The target was a thioredoxin domain-containing protein from Flavobacteriaceae.

Target sequence: MKKIILLFIFSNTLINCQSAPKTTFSEVALNDKLEQMDGASVDFAAILEKHSGKPLFIDVWASWCRDCIEGLPKLKAFQADHQGMVYVFLSLDKTVKAWKKGVERYEIKGDHYFMSSGRKGPLGSFLDLDWIPRFLIVNPDGKIEVFRAIETTDINLLNYLK

Starting minibinder: EDEVERYFRRRLGDEDFEELLDLIQFFEEEFGDRPVYNPRYGEYYTTYDELEDYLRREYGVELDEELFEELRDYVRRRLQ

Predicted starting complex, target first:
Amino acid sequence: MKKIILLFIFSNTLINCQSAPKTTFSEVALNDKLEQMDGASVDFAAILEKHSGKPLFIDVWASWCRDCIEGLPKLKAFQADHQGMVYVFLSLDKTVKAWKKGVERYEIKGDHYFMSSGRKGPLGSFLDLDWIPRFLIVNPDGKIEVFRAIETTDINLLNYLK
Amino acid sequence: EDEVERYFRRRLGDEDFEELLDLIQFFEEEFGDRPVYNPRYGEYYTTYDELEDYLRREYGVELDEELFEELRDYVRRRLQ
Repeated sequence: MKKIILLFIFSNTLINCQSAPKTTFSEVALNDKLEQMDGASVDFAAILEKHSGKPLFIDVWASWCRDCIEGLPKLKAFQADHQGMVYVFLSLDKTVKAWKKGVERYEIKGDHYFMSSGRKGPLGSFLDLDWIPRFLIVNPDGKIEVFRAIETTDINLLNYLK
Repeated sequence: EDEVERYFRRRLGDEDFEELLDLIQFFEEEFGDRPVYNPRYGEYYTTYDELEDYLRREYGVELDEELFEELRDYVRRRLQ
């Protein structure tokens, strides 16, 4: 089983797995609404504009996501080592209550938003969210430098940093 | 009335039980009961694996496969 799965996985990742990386957010993704901690609704475009002048590290996560929670120690170490970026956390929790409990329980520091439209909404569909945690790097000018990473040791993240 | 319902309401409280039902419904719609490949660990796991971990972390509740199937059956009955 595991040996066969490994061979199959290797073949799939080389042949047909993922859509091409995107470099520019679509208008529908930019107009998607997210919820702030205070309950206010904001466009994704406004989130990007609020932090213009610094690159953004975006983490799409959820409190129900085992890989997200298990990865938090490495993410926190990464965050401590790369303080020149703004860390933006977008939650796919089913409810605002679960989202807020998770942020507090796991002491996740950064700017937090709730993805009200979910994985299949305008932003979620644009990101092609086939797995979480999902990391992106967005340049200060709004262009996407790293479209797809699922761990902080991803070669594209490391290449961006140096 | 329902043994599964009483078990989880007692341990989670009514509001959090309703949120758990919503989460299970979400997993049913997104993943069904088919294994999903986890590229981080190079192995397959299911909504059972996610829920078992979630309930343990958040509530200290042990979820074996039998109890999981009872909980899924409860949600499926309620959706009708």

All structures and binding changes here were predicted by computation, and none was measured.

## Variant 1: F27->D, Y41->K

In the binder's second helix, F27 rested against the target's W64, while Y41, in the following loop, hydrogen-bonded to the target's E70. With both changed, the design was predicted to bind far more weakly, and no reliable bound structure emerged. A carboxylate is a poor partner for a tryptophan ring, though losing the tyrosine may also have mattered.

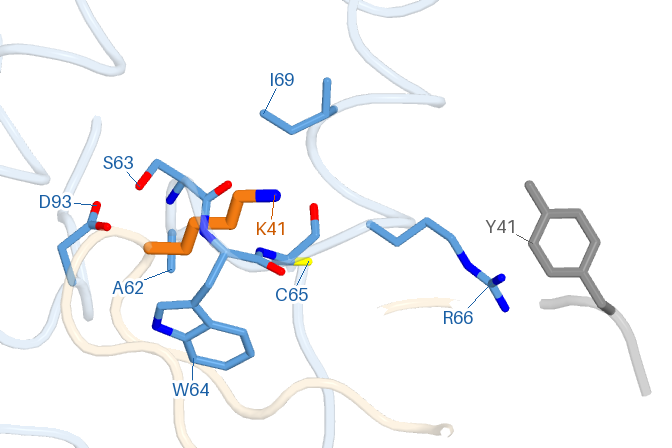
Y41->K, overlaid on the earlier pose near target W64, R66 and I69, with the old side chain gray, the new one orange and target residues blue. These views use one predicted model apiece and draw its polar contacts as dashes; the discussion ignores those that don't recur across predictions.

## Variant 2: D22->L, V36->I

D22, in helix 2, grazed the target's K94, and the loop residue V36 lay against its W131. This pair of changes was predicted to bind more tightly and became the incumbent. L22 brushed target K94 and T95, while I36 touched W131 only lightly. Such faint contacts did not explain the gain, although leucine's preference for helices may have helped.

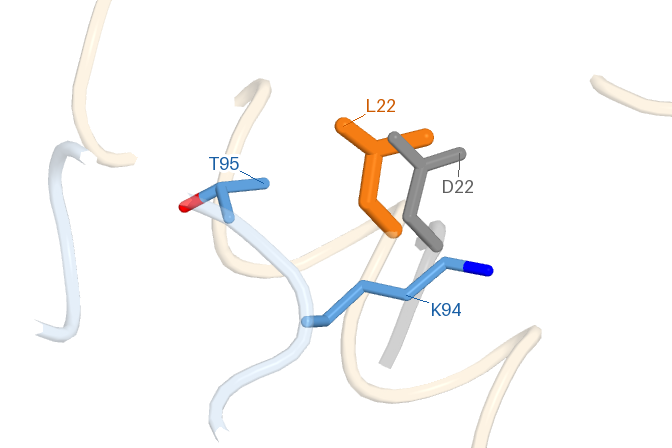
D22->L beside target K94 and T95.

## Variant 3: I36->V, D53->G, R57->F

I36 skimmed target W131. In helix 3, D53 leaned on target R66, near the like-charged E70. R57 lay against target I69 and hydrogen-bonded to Y106 and the S63 backbone, with its own backbone bonding to R105.

The variant was predicted to bind more weakly. V36 settled against W131, but G53 made no lasting contact. F57 met I69 and E70 and kept only the backbone bond to R105. Losing arginine's hydrogen bonds was a plausible cost, as was placing glycine in this helix.

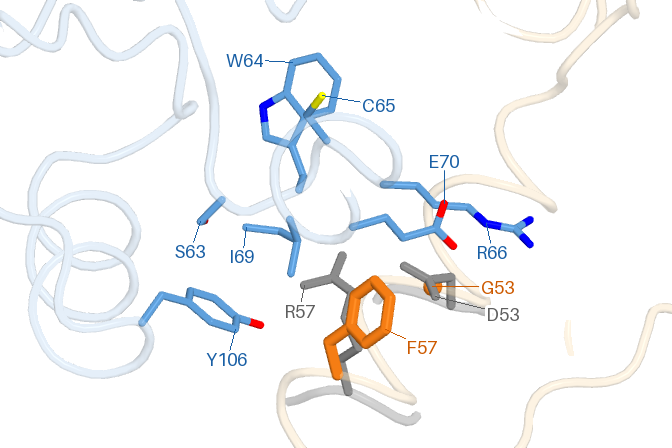
R57->F and D53->G near target S63, R66, I69, E70 and Y106.

## Variant 4: E19->D, E30->G

Both glutamates sat in helix 2. E19 hydrogen-bonded to target T95 and lay along T95 and K97, while E30 formed a salt bridge with target R119. Much weaker binding was predicted, with no dependable placement of the binder. Aspartate keeps the charge but shortens the reach, and glycine cannot form a salt bridge, so either could have been responsible.

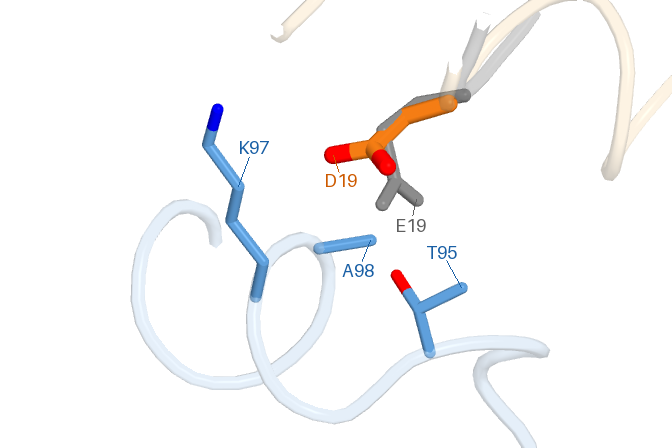
E19->D near target T95, K97 and A98.

## Variant 5: F26->I, D53->W, R57->V

F26, in helix 2, touched target W64 and K94. D53 rested on target R66, and R57 reached target S63, I69, R105 and Y106. The design was predicted to bind far more weakly, and it shifted on the target.

I26 kept only K94, W53 spread over target C65, R66 and I69, and V57 retained just the backbone bond to R105. Binder E19 also left K97, and Y54 left S63. The added bulk at 53 apparently could not compensate, though the cause could not be pinned on one change.

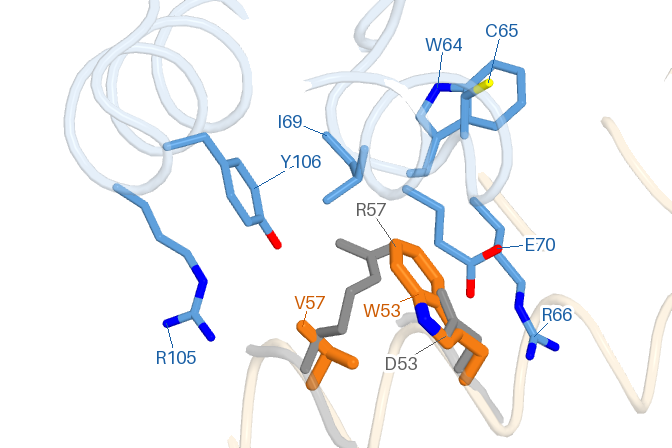
R57->V and D53->W near target C65, R66, I69, R105 and Y106.

## Variant 6: E19->K, E58->F

E19 held target T95 and K97, while E58, in helix 3, formed a salt bridge with target R105 and a hydrogen bond with Y106. Predicted binding was far weaker, and the model found no convincing complex. Both changes removed an acid facing a basic residue, and lysine at 19 probably added repulsion from K97.

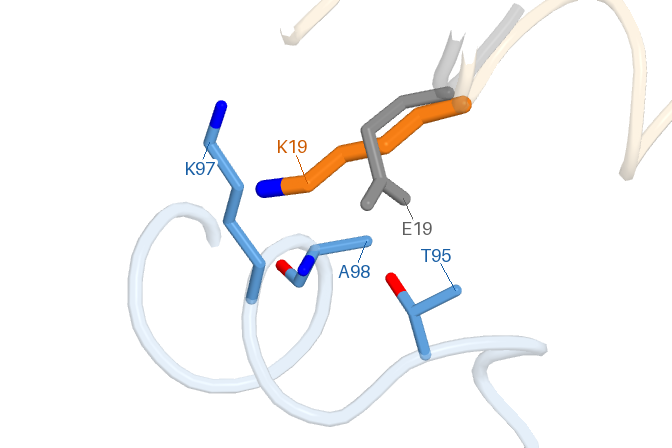
E19->K, overlaid on the earlier pose beside target T95, K97 and A98.

## Variant 7: F27->W, Y37->W

F27 sat against target W64, and the loop residue Y37 just reached target W131. With tryptophan at both positions, the design was predicted to bind more weakly. The new rings kept much the same contacts, and binder R40 gained one with target D67, but binder Y54 lost target S63. Extra bulk may have disturbed the fit nearby.

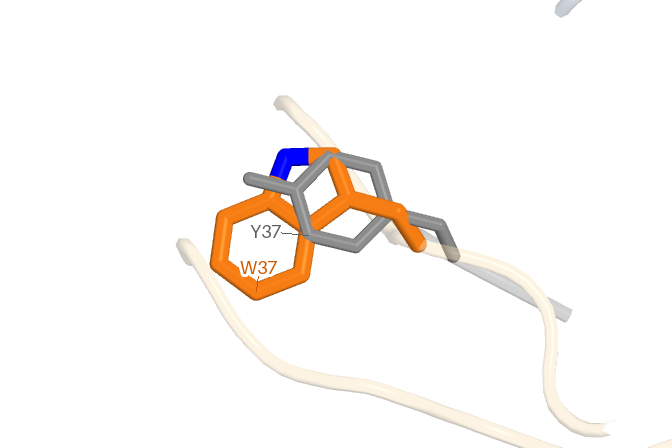
Y37->W, with no target residue close enough to be drawn.

## Variant 8: F27->L

Here the phenylalanine against target W64 was changed alone. The variant was predicted to bind about as tightly as the incumbent, which stayed in place. L27 still met W64, and binder F31 now joined it. An aromatic ring at 27 therefore seemed unnecessary, perhaps because leucine stayed hydrophobic while making room for F31.

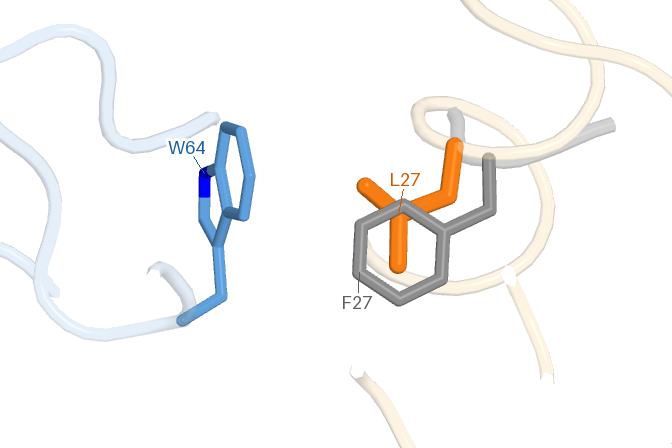
F27->L against target W64.

## Variant 9: E19->D, L23->F, F26->T

Along helix 2, E19 contacted target T95 and K97, L23 touched target W64, and F26 touched W64 and K94. Together the changes were predicted to weaken binding greatly, leaving no trustworthy bound structure. Shortening E19 had now featured in two severe losses, but reshaping the surface against W64 could equally have caused this one.

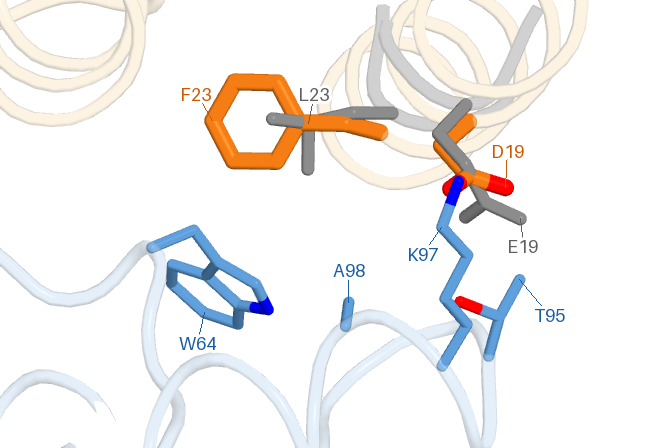
E19->D and L23->F near target W64, T95, K97 and A98.

## Variant 10: D16->Q

D16, early in helix 2, formed salt bridges with the target's K97 and K101. The neutral replacement was predicted to bind more weakly. Q16 held no steady contact, and although binder E58 picked up K101, that did not make up the difference. This single change suggested that the lysine patch favored a negative charge at 16.

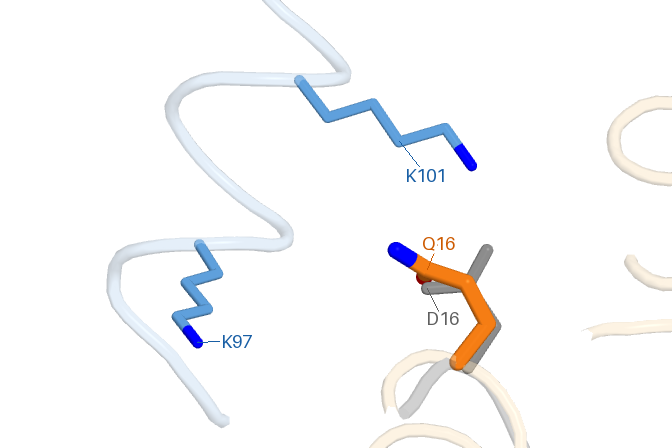
D16->Q facing target K97 and K101.

## Variant 11: F27->L, N38->H, E50->I

F27 lay on target W64. In the loop, N38 hydrogen-bonded to target D67 and touched W131, while E50, in helix 3, hydrogen-bonded to the backbone of target R66. This combination was predicted to bind more tightly and became the incumbent.

L27, I50 and F31 all met W64, and H38 kept W131 but gave up the bond to D67. Binder R40 moved away from target K74, a like charge, and paired with D154, while binder Y45 hydrogen-bonded to R66. Fuller hydrophobic cover of W64 was a likely benefit. Since F27->L alone had been neutral, the gain probably needed H38, I50 or both.

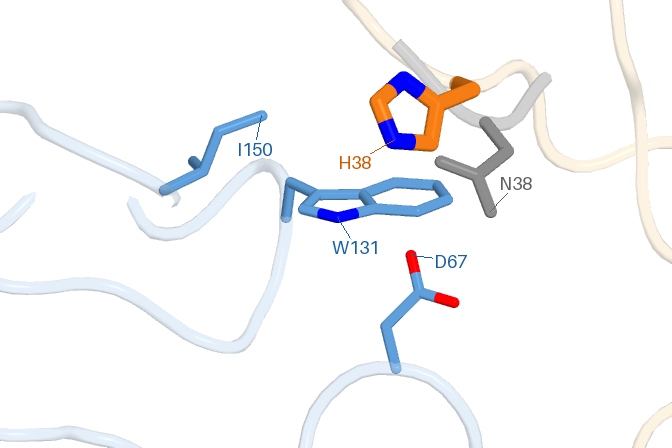
N38->H near target D67, W131 and I150.

## Variant 12: F31->Y

F31, just beyond E30 in helix 2, now rested on target W64. Adding a hydroxyl left predicted binding essentially unchanged, and the incumbent was kept. Y31 only grazed W64, suggesting some tolerance at this edge of the hydrophobic cluster.

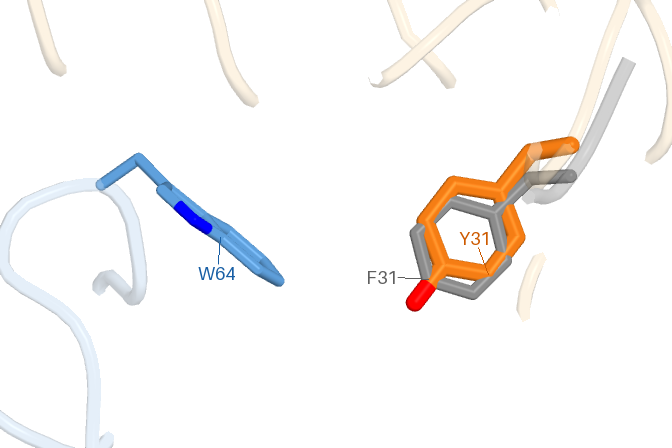
F31->Y beside target W64.

## Variant 13: E43->R, Y44->H

Neither of these loop residues had a persistent contact with the target. The variant was predicted to bind about as well as the incumbent and was not carried forward. R43 formed a salt bridge with target D67, while H44 remained unengaged. An exposed salt bridge may add little, because water already satisfies both charges.

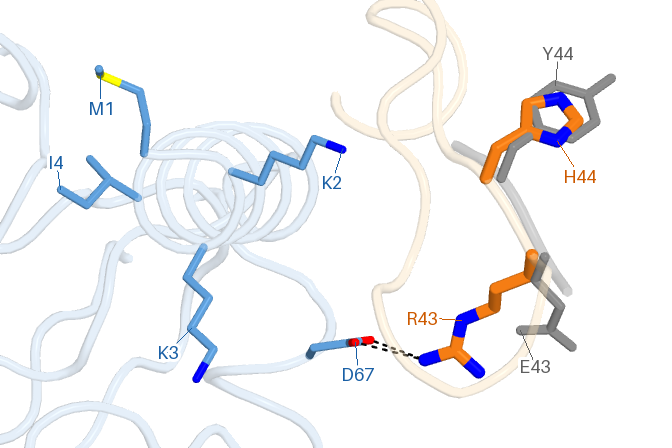
E43->R and Y44->H near target M1, K2, K3, I4 and D67.

## Variant 14: F26->G

F26 lay against target W64 and K94, and this change removed its side chain entirely. Tighter binding was predicted, making this the new incumbent.

G26 scarcely reached K94, but its neighbors gained. Binder L22 settled on target T95, and E30 added a salt bridge with K94 and lay against R119, although Y45 lost R66. The ring may have kept helix 2 from seating closely. Isoleucine and threonine at 26 had appeared only alongside other changes, so they did not test that idea.

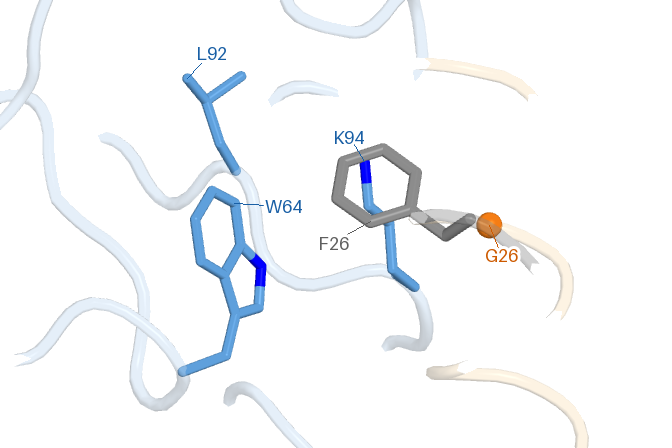
F26->G near target W64, L92 and K94.

## Variant 15: L27->A

L27 now touched both W64 and K94 on the target. Trimmed to alanine, the design was predicted to bind far more weakly. A27 made no stable contact, and binder L22 lost T95, E30 lost K94, and F31 lost W64. A salt bridge regained between binder D16 and target K97 did not offset this. Leucine seemed to support the fit of this whole stretch.

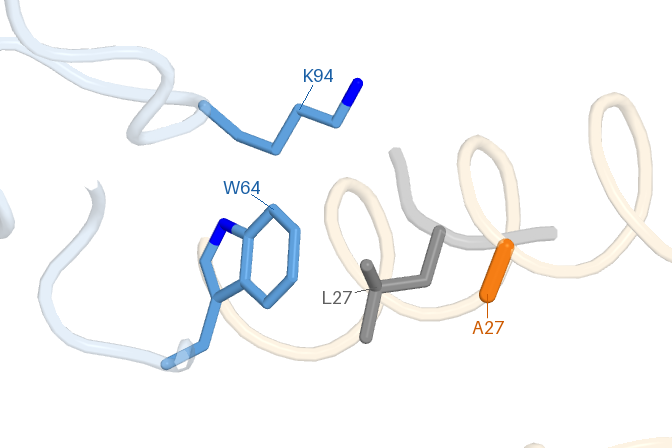
L27->A near target W64 and K94.

## Variant 16: L27->F

The same leucine, against target W64 and K94, was returned to the original phenylalanine. Predicted binding fell sharply. F27 kept both contacts, binder L23 gained K94, and H38 bonded to target D67. However, F31 lost W64, and E58 no longer lay against target Y106.

Phenylalanine and leucine had been interchangeable in variant 8, before positions 26, 38 and 50 changed. The remodelled interface apparently had less room for the ring.

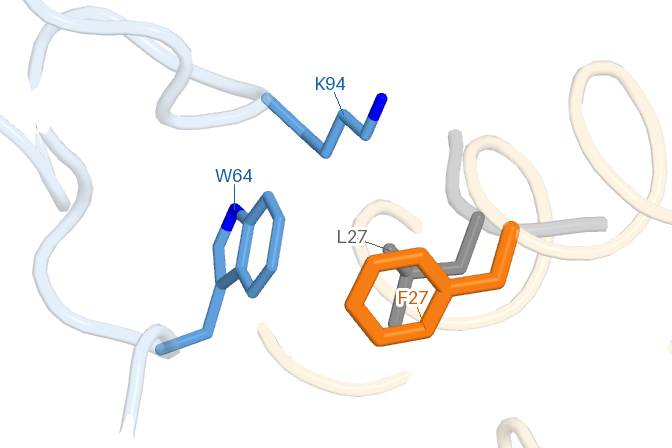
L27->F against target W64 and K94.

## Variant 17: E15->N, E19->I, I36->V

E15, in helix 2, lay against target K97 and formed a salt bridge with it. E19 held target T95 and K97, and I36 rested on target W131. The variant was predicted to bind more weakly.

N15 lost steady contact, and I19 touched K97 and A98 but no longer T95. V36 kept W131, while binder F31 came off W64. Removing both acids near K97 was the likeliest cost, though neither was tested alone.

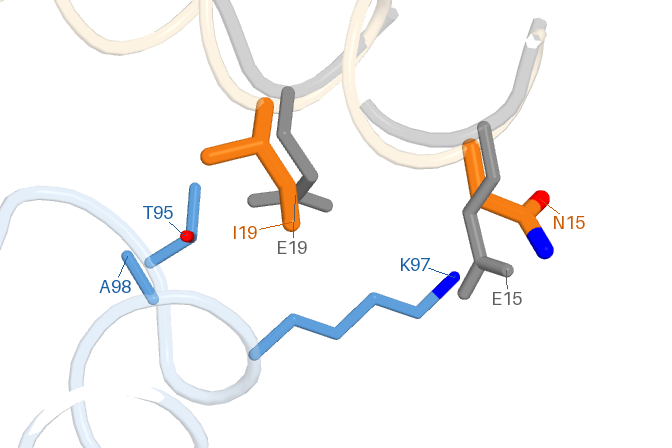
E19->I and E15->N near target T95, K97 and A98.

## What the predictions favored

The best design was variant 14, which carried D22->L, F26->G, F27->L, V36->I, N38->H and E50->I. It was predicted to bind far more tightly than the start, with a confidently modelled interface.

Final sequence: EDEVERYFRRRLGDEDFEELLLLIQGLEEEFGDRPIYHPRYGEYYTTYDILEDYLRREYGVELDEELFEELRDYVRRRLQ

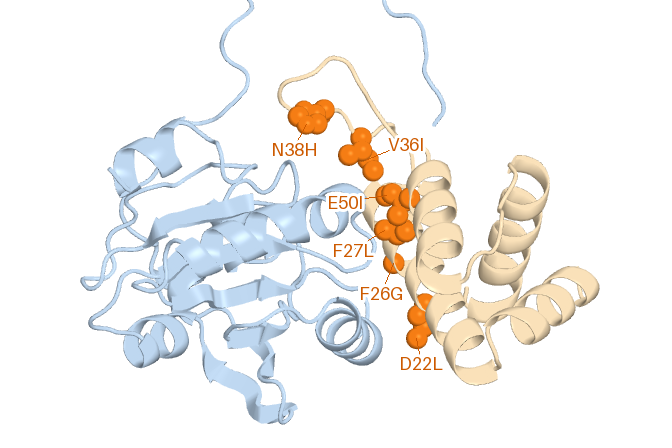
The final complex, with the target pale blue, the binder pale orange and side chains that differ from the start as orange spheres.

The predictions favored a fitted hydrophobic cluster around target W64, made from binder L23, L27, F31, I50 and Y54. In the final setting, position 27 needed leucine's intermediate size, and glycine did better than phenylalanine at 26. Target W131 offered another surface, covered by binder I36, H38, P39 and Y45.

Around these, the target's basic residues favored acids on the binder: E15 and E19 near K97, D16 at K101, E30 at K94 and R119, and E58 at R105. Binder R57 supplied long-reaching hydrogen bonds to target S63 and Y106, and R40 paired with target E151 and D154. Among these polar positions, only 16 was tested alone, so the others were less certain.

The changes to avoid, by these predictions, were neutralizing, shortening or reversing those acids, making 57 hydrophobic, and either overfilling or hollowing out position 27.